Student: The target is a transcription antiterminator from Clostridioides difficile.

Target sequence: MKKKKITSRQKKIILMIVENSKKNIPITISEIAGTLELSSRTVLRDMSGIEKWFDENDFNFVKKPGVGLILEENIENQNFIIEC

Starting binder: SPPPYWDEEDFRPETADEFVEEAWDGPDEYIYNYASNHGVSERRYRAGRRRLRVILKADARRLWRRLGGRVSAAAGNRFFDYAERRIARELAQ

Co-folded model of the target and the binder:
Amino acid sequence: MKKKKITSRQKKIILMIVENSKKNIPITISEIAGTLELSSRTVLRDMSGIEKWFDENDFNFVKKPGVGLILEENIENQNFIIEC
Amino acid sequence: SPPPYWDEEDFRPETADEFVEEAWDGPDEYIYNYASNHGVSERRYRAGRRRLRVILKADARRLWRRLGGRVSAAAGNRFFDYAERRIARELAQ
């Protein structure tokens, strides 16, 4: 099973990650949860599928403890994700 | 109590391997979140994650066997609650 469908909520999270990555600003689970008014556990559940989606599409998604979540991709790929 | 990690309609593993991988995915995210929130160094995070992967996958496989391959979402969510406690214990040292 190579392709994972993402939900509307997961799309919102992906867009937050990408928009912050365009500014070179890592984003944290707590910031995502606060912005979307979700529990941290709900965001963690969504992140599992998001990471698989990034991996399936060969996007370089990075998690750094104490720093945050960042997508290390060029502007072309970032814009491609936003258009999806 | 914390909200459930799995909804009943989404939790449908058909094999032990499927269950073990699903049961690891959530706790793996929690390891990262715990490490970030508690100032765990990257080295300790990676070492702890390696140990927890072995421990939690083994625990998940034992749960699957004990329940005869019929792990409900409720049992899976209890496993996740246990996993959170185990992660905290492992990384707090």

Tutor: All structures here are computed, as is every judgement that binding rises, falls or holds; nothing is measured.

Student: In the first trial, does mutating the binder's proline 3 to aspartate and glutamate 29 to tryptophan undermine the starting design?

Tutor: No, predicted binding improves greatly, and this becomes the reference. On the binder's first helix, Glu29 formed a salt bridge with target Lys63 but sat near the like-charged Glu51. Trp29 hydrogen-bonds to Glu51 and adds Phe61 and Leu69 to the packing against Leu44 and Met47. In a binder loop, Asp3 gains a salt bridge to target Arg45. Either mutation could contribute.

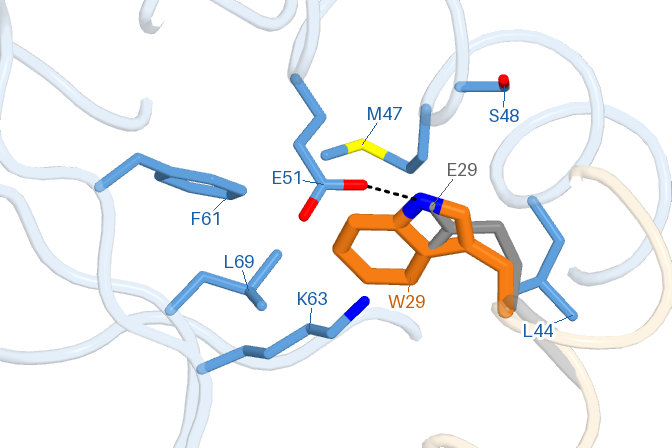
Glutamate 29 to tryptophan near target Met47, Glu51 and Phe61, with the old side chain gray, the new orange and target residues blue. Each close-up shows one of several predicted models, with close polar atoms joined by dashes; only those that persist from model to model count as bonds in the text.

Student: Does arginine 70 to lysine improve, impair or maintain binding?

Tutor: It likely maintains it. Neither side chain in this loop steadily touches the target. The reference stays.

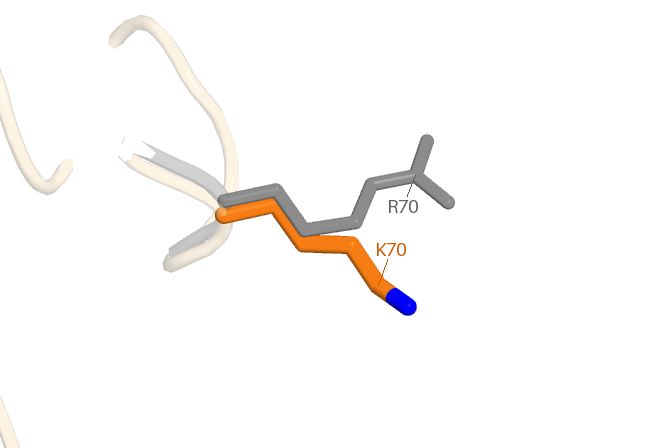
Arginine 70 to lysine, with no target residue close enough to draw.

Student: How do glutamate 22 to lysine, tyrosine 32 to methionine and serine 36 to lysine affect the bound state?

Tutor: The model destabilises it, so they are dropped. Along the first helix, Lys22 loses target Met1, and Met32 keeps Lys63 and Leu69 but loses Lys64 and Pro65. Lys36 trades a hydrogen bond to the target's Gly66 backbone for packing. The blame cannot be divided.

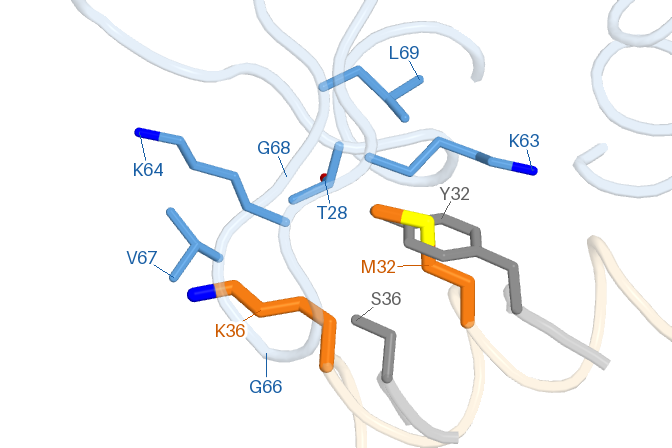
Tyrosine 32 to methionine and serine 36 to lysine near target Lys63, Gly66 and Leu69.

Student: Does serine 36 to alanine undermine the reference?

Tutor: No, it keeps pace in the prediction, though Ser36 stays. Alanine loses target Pro65 and the Gly66 bond. New hydrogen bonds, from binder Tyr32 to the target's Lys64 backbone and binder Asn37 to target Ser30, may compensate.

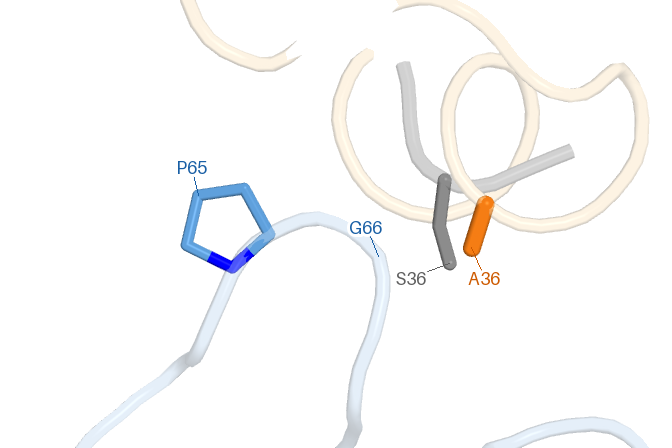
Serine 36 to alanine beside target Pro65 and Gly66.

Student: What is your estimate for tyrosine 5 to glutamate, tyrosine 32 to glutamate and alanine 35 to tyrosine?

Tutor: They likely impair binding severely and are discarded. Glu5 still lies against target Arg45, but Glu32 only grazes the Lys63 to Pro65 stretch that tyrosine covered. Tyr35 loses alanine's contact with Pro65, and the binder shifts. Nearby lysines apparently do not guarantee that an acid helps.

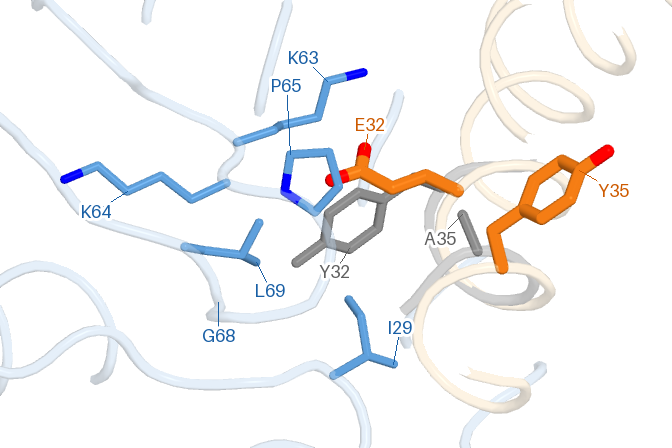
Tyrosine 32 to glutamate and alanine 35 to tyrosine near target Lys63, Lys64 and Pro65.

Student: How would you characterise the impact of aspartate 25 to serine, valine 40 to phenylalanine and leucine 56 to phenylalanine?

Tutor: The modelled complex is stabilised, making this the reference. Position 25, on the first helix, swaps a salt bridge with target Lys52 for hydrogen bonds with Ser48, which suit a small hydroxyl. Positions 40 and 56 make no steady target contact before or after. They might affect the binder's fold, so serine cannot take sole credit.

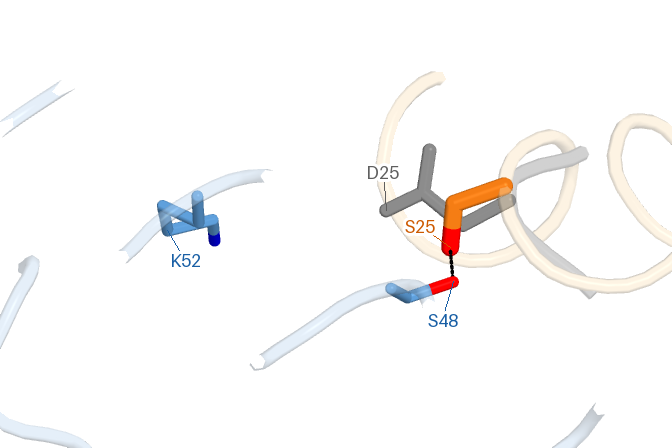
Aspartate 25 to serine near target Ser48 and Lys52.

Student: Does tryptophan 29 to histidine undermine what the reference does well?

Tutor: Yes, predicted binding falls sharply, so tryptophan stays. Histidine keeps the hydrogen bond to target Glu51 and touches Met47 and Lys63, but loses Leu44, Phe61 and Leu69. This suggests the broad hydrophobic ring supplies something that bond alone cannot.

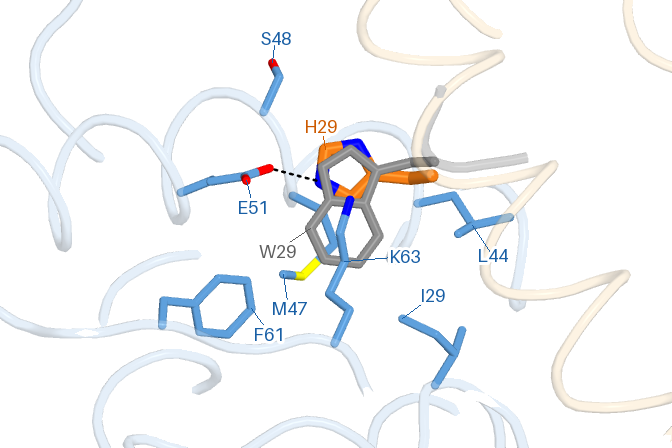
Tryptophan 29 to histidine near target Leu44, Glu51 and Phe61.

Student: Would glycine 26 to leucine improve, impair or maintain binding?

Tutor: It likely improves it, and joins the reference. Glycine hardly reached target Ser48, whereas leucine rests against Arg45, presumably on its nonpolar stem. Leucine also favors a helix more than glycine does. Together these may outweigh binder Ser25 losing its backbone bond to Ser48.

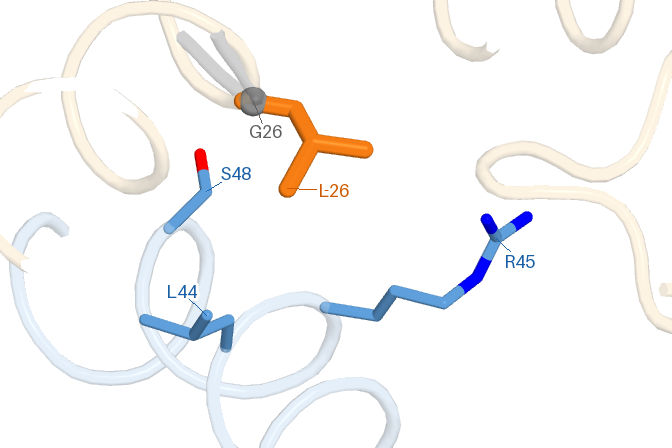
Glycine 26 to leucine near target Leu44, Arg45 and Ser48.

Student: What does tyrosine 32 to glutamine do to the bound state?

Tutor: It is strongly destabilised in the model, so tyrosine remains. The ring lay against target Lys63, Lys64, Pro65 and Leu69, with a hydrogen bond to the Lys64 backbone. Glutamine keeps only Lys63, and the binder shifts. A broad aromatic face seems to anchor this patch.

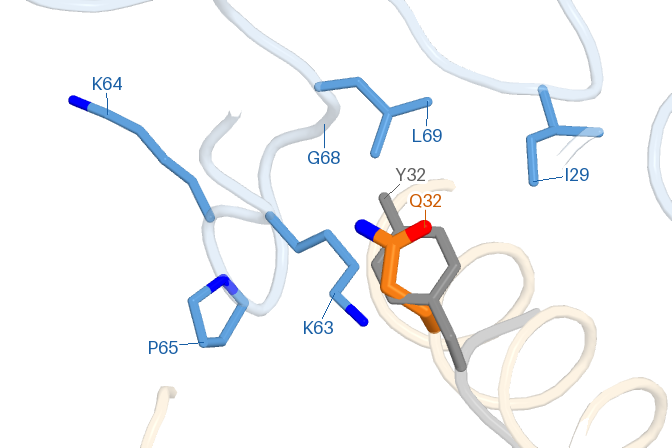
Tyrosine 32 to glutamine near target Lys63, Pro65 and Leu69.

Student: Do tryptophan 29 to isoleucine, tyrosine 32 to glutamine and tyrosine 45 to valine undermine the reference?

Tutor: Yes, the prediction is far worse, and they are dropped. No reliable bound arrangement emerges, so new contacts are unknown. The mutations remove both central rings and, on the binder's second helix, another that touched target Pro65.

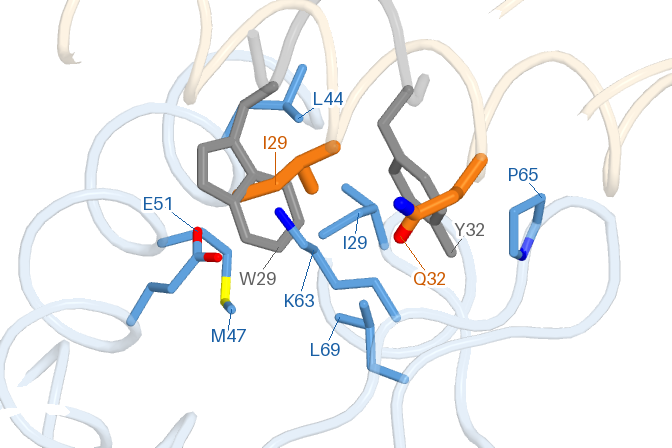
Tryptophan 29 to isoleucine and tyrosine 32 to glutamine near target Met47, Lys63 and Pro65.

Student: What do you expect of tyrosine 30 to methionine?

Tutor: It likely impairs binding, and is not kept. This first-helix side chain moves from target Leu44 to Arg41, while binder Tyr5 loses a hydrogen bond to target Ser48. A flexible chain may hold the arrangement less well than tyrosine.

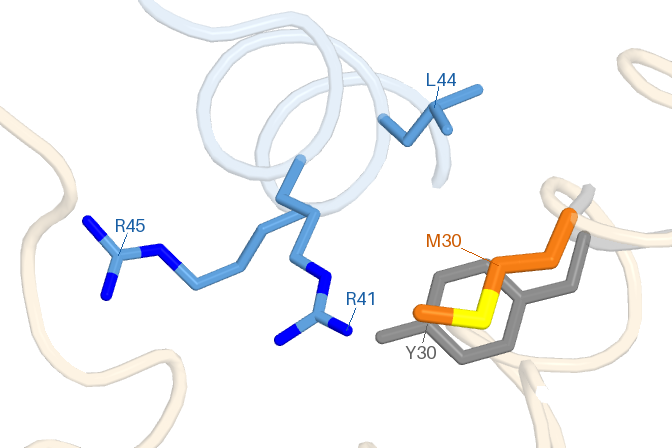
Tyrosine 30 to methionine near target Arg41 and Leu44.

Student: How does the bound state respond to aspartate 3 to serine, tryptophan 29 to tyrosine and tyrosine 32 to leucine?

Tutor: It is predicted to be much less stable, so the reference stands. Ser3 loses a backbone hydrogen bond to target Arg45. Tyr29 still bonds to Glu51 but loses Leu44 and Leu69, while Leu32 keeps only Lys63 and Pro65. The binder shifts, with no single cause isolated.

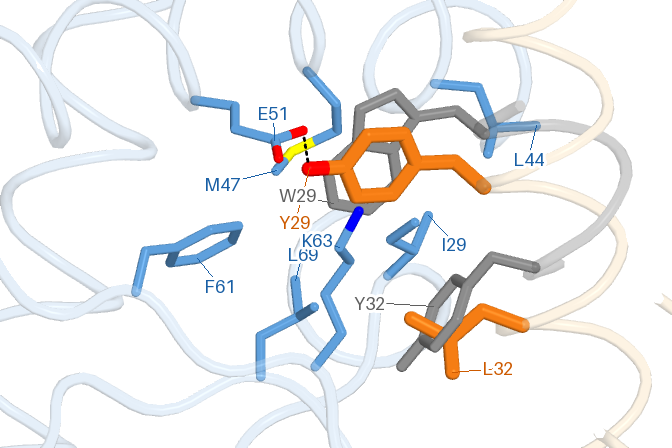
Tryptophan 29 to tyrosine and tyrosine 32 to leucine near target Leu44, Lys63 and Leu69.

Student: Do tyrosine 5 to asparagine and tryptophan 29 to tyrosine undermine the reference?

Tutor: Yes, heavily in the prediction, and neither is kept. Asn5 stays against target Arg45 but lacks the Ser48 bond. Tyr29 bonds to Glu51 yet misses Phe61 and Leu69. That echoes histidine, although the loop mutation may share the blame.

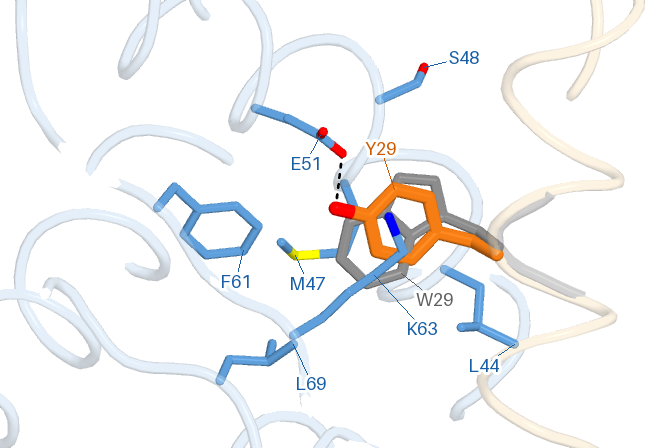
Tryptophan 29 to tyrosine near target Glu51, Phe61 and Leu69.

Student: Estimate the effect of aspartate 3 to glutamate, tryptophan 29 to arginine and alanine 35 to glycine.

Tutor: They likely impair binding severely and are discarded. The model cannot place the binder with confidence, so explanations are tentative. Arginine might pair with target Glu51, but it brings charge to a largely hydrophobic patch beside Lys63, and glycine may loosen the binder's helix.

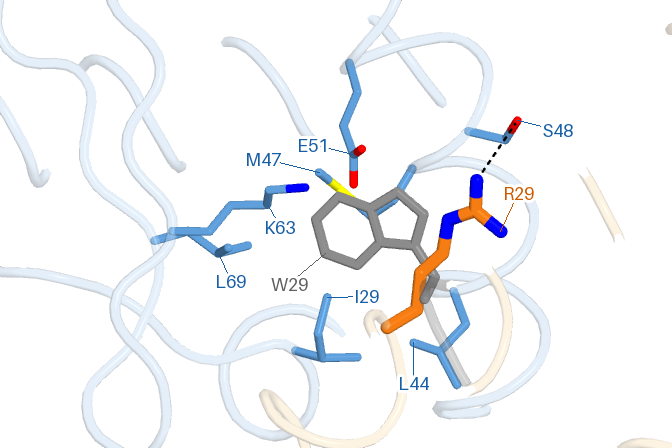
Tryptophan 29 to arginine near target Met47, Glu51 and Lys63.

Student: How would you characterise tyrosine 30 to phenylalanine?

Tutor: The computed bound state is destabilised, so tyrosine stays. Both rings touch target Leu44, and the only contact lost is between binder Tyr5 and target Ser48. The contacts do not explain why the hydroxyl matters.

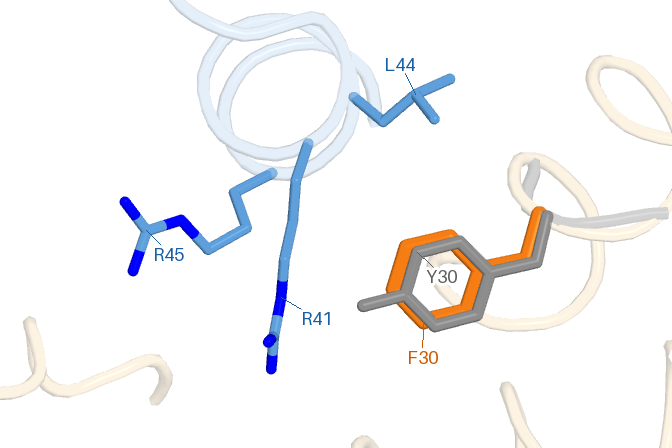
Tyrosine 30 to phenylalanine near target Arg41, Leu44 and Arg45.

Student: Does asparagine 77 to aspartate undermine the reference?

Tutor: Yes, predicted binding weakens, so asparagine stays. From the binder's third helix, it hydrogen-bonded to target Arg45, whereas aspartate makes no steady contact. Arg45 instead pairs with binder Asp3 and loses binder Leu26. The added charge may rearrange an already well-surrounded arginine.

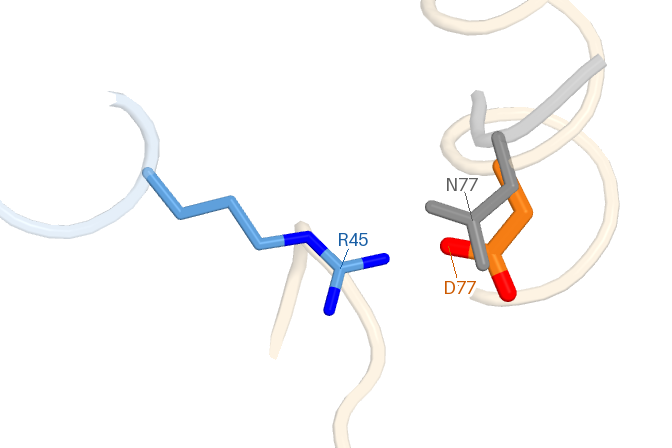
Asparagine 77 to aspartate near target Arg45.

Student: On the current reference, does serine 36 to alanine improve, impair or maintain binding?

Tutor: Here it likely impairs it, and serine stays. Alanine touches target Pro65 but again loses the Gly66 bond. This time binder Tyr32 loses its bond to the target's Lys64 backbone rather than gaining it, which may explain why the same mutation was tolerated earlier.

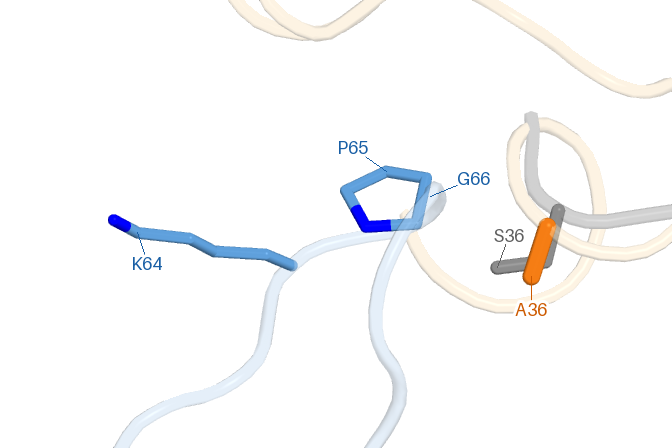
Serine 36 to alanine near target Lys64, Pro65 and Gly66.

Student: What impact does tyrosine 30 to arginine have on the bound state?

Tutor: It is greatly destabilised in the model, so the mutation is dropped. Arginine still touches target Leu44 but brings positive charge close to Arg41, which loses its salt bridge with binder Glu84. Repulsion plausibly makes this costlier than methionine or phenylalanine.

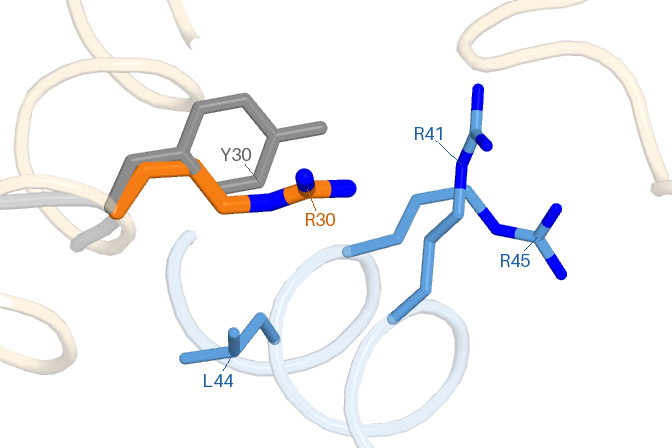
Tyrosine 30 to arginine near target Arg41, Leu44 and Arg45.

Student: Which design comes out best overall?

Tutor: The one carrying Asp3, Ser25, Leu26, Trp29, Phe40 and Phe56. It is predicted to bind far better than the start, with a confidently modelled interface.

Final binder: SPDPYWDEEDFRPETADEFVEEAWSLPDWYIYNYASNHGFSERRYRAGRRRLRVIFKADARRLWRRLGGRVSAAAGNRFFDYAERRIARELAQ

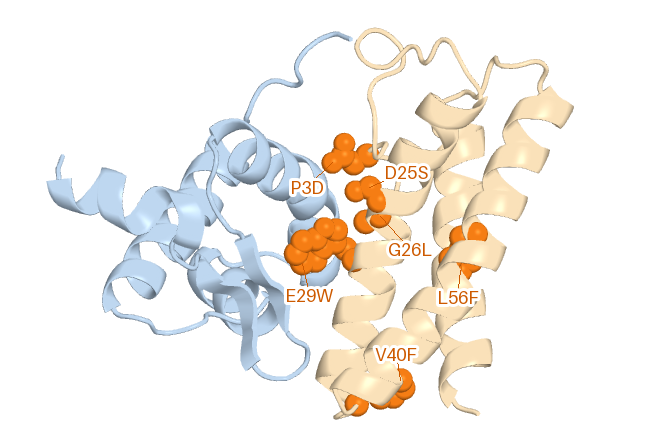
The final complex, with target pale blue, binder pale orange and side chains differing from the start as orange spheres.

Student: What does this target want from a binder?

Tutor: The predictions favor large aromatics on the binder's first helix. Trp29 covers target Leu44, Met47, Phe61 and Leu69 while bonding to Glu51, and Tyr32 covers Lys63 to Pro65. Tyrosine is also preferred at binder position 30, against target Leu44, and leucine over glycine at 26, against Arg45.

Around that core, they favor hydroxyls: binder Ser25 and Tyr5 reach target Ser48, and Ser36 reaches the Gly66 backbone, though evidence for each is indirect or depends on context. Binder Asp81 and Glu84 pair with target Arg41, Glu22 with Lys52 and Asp28 with Lys63, while neutral Asn77 suits Arg45.

They argue against smaller or charged replacements at binder positions 29 and 32, positive charge beside target Arg41, and assuming that an extra acid will help just because the target surface is basic.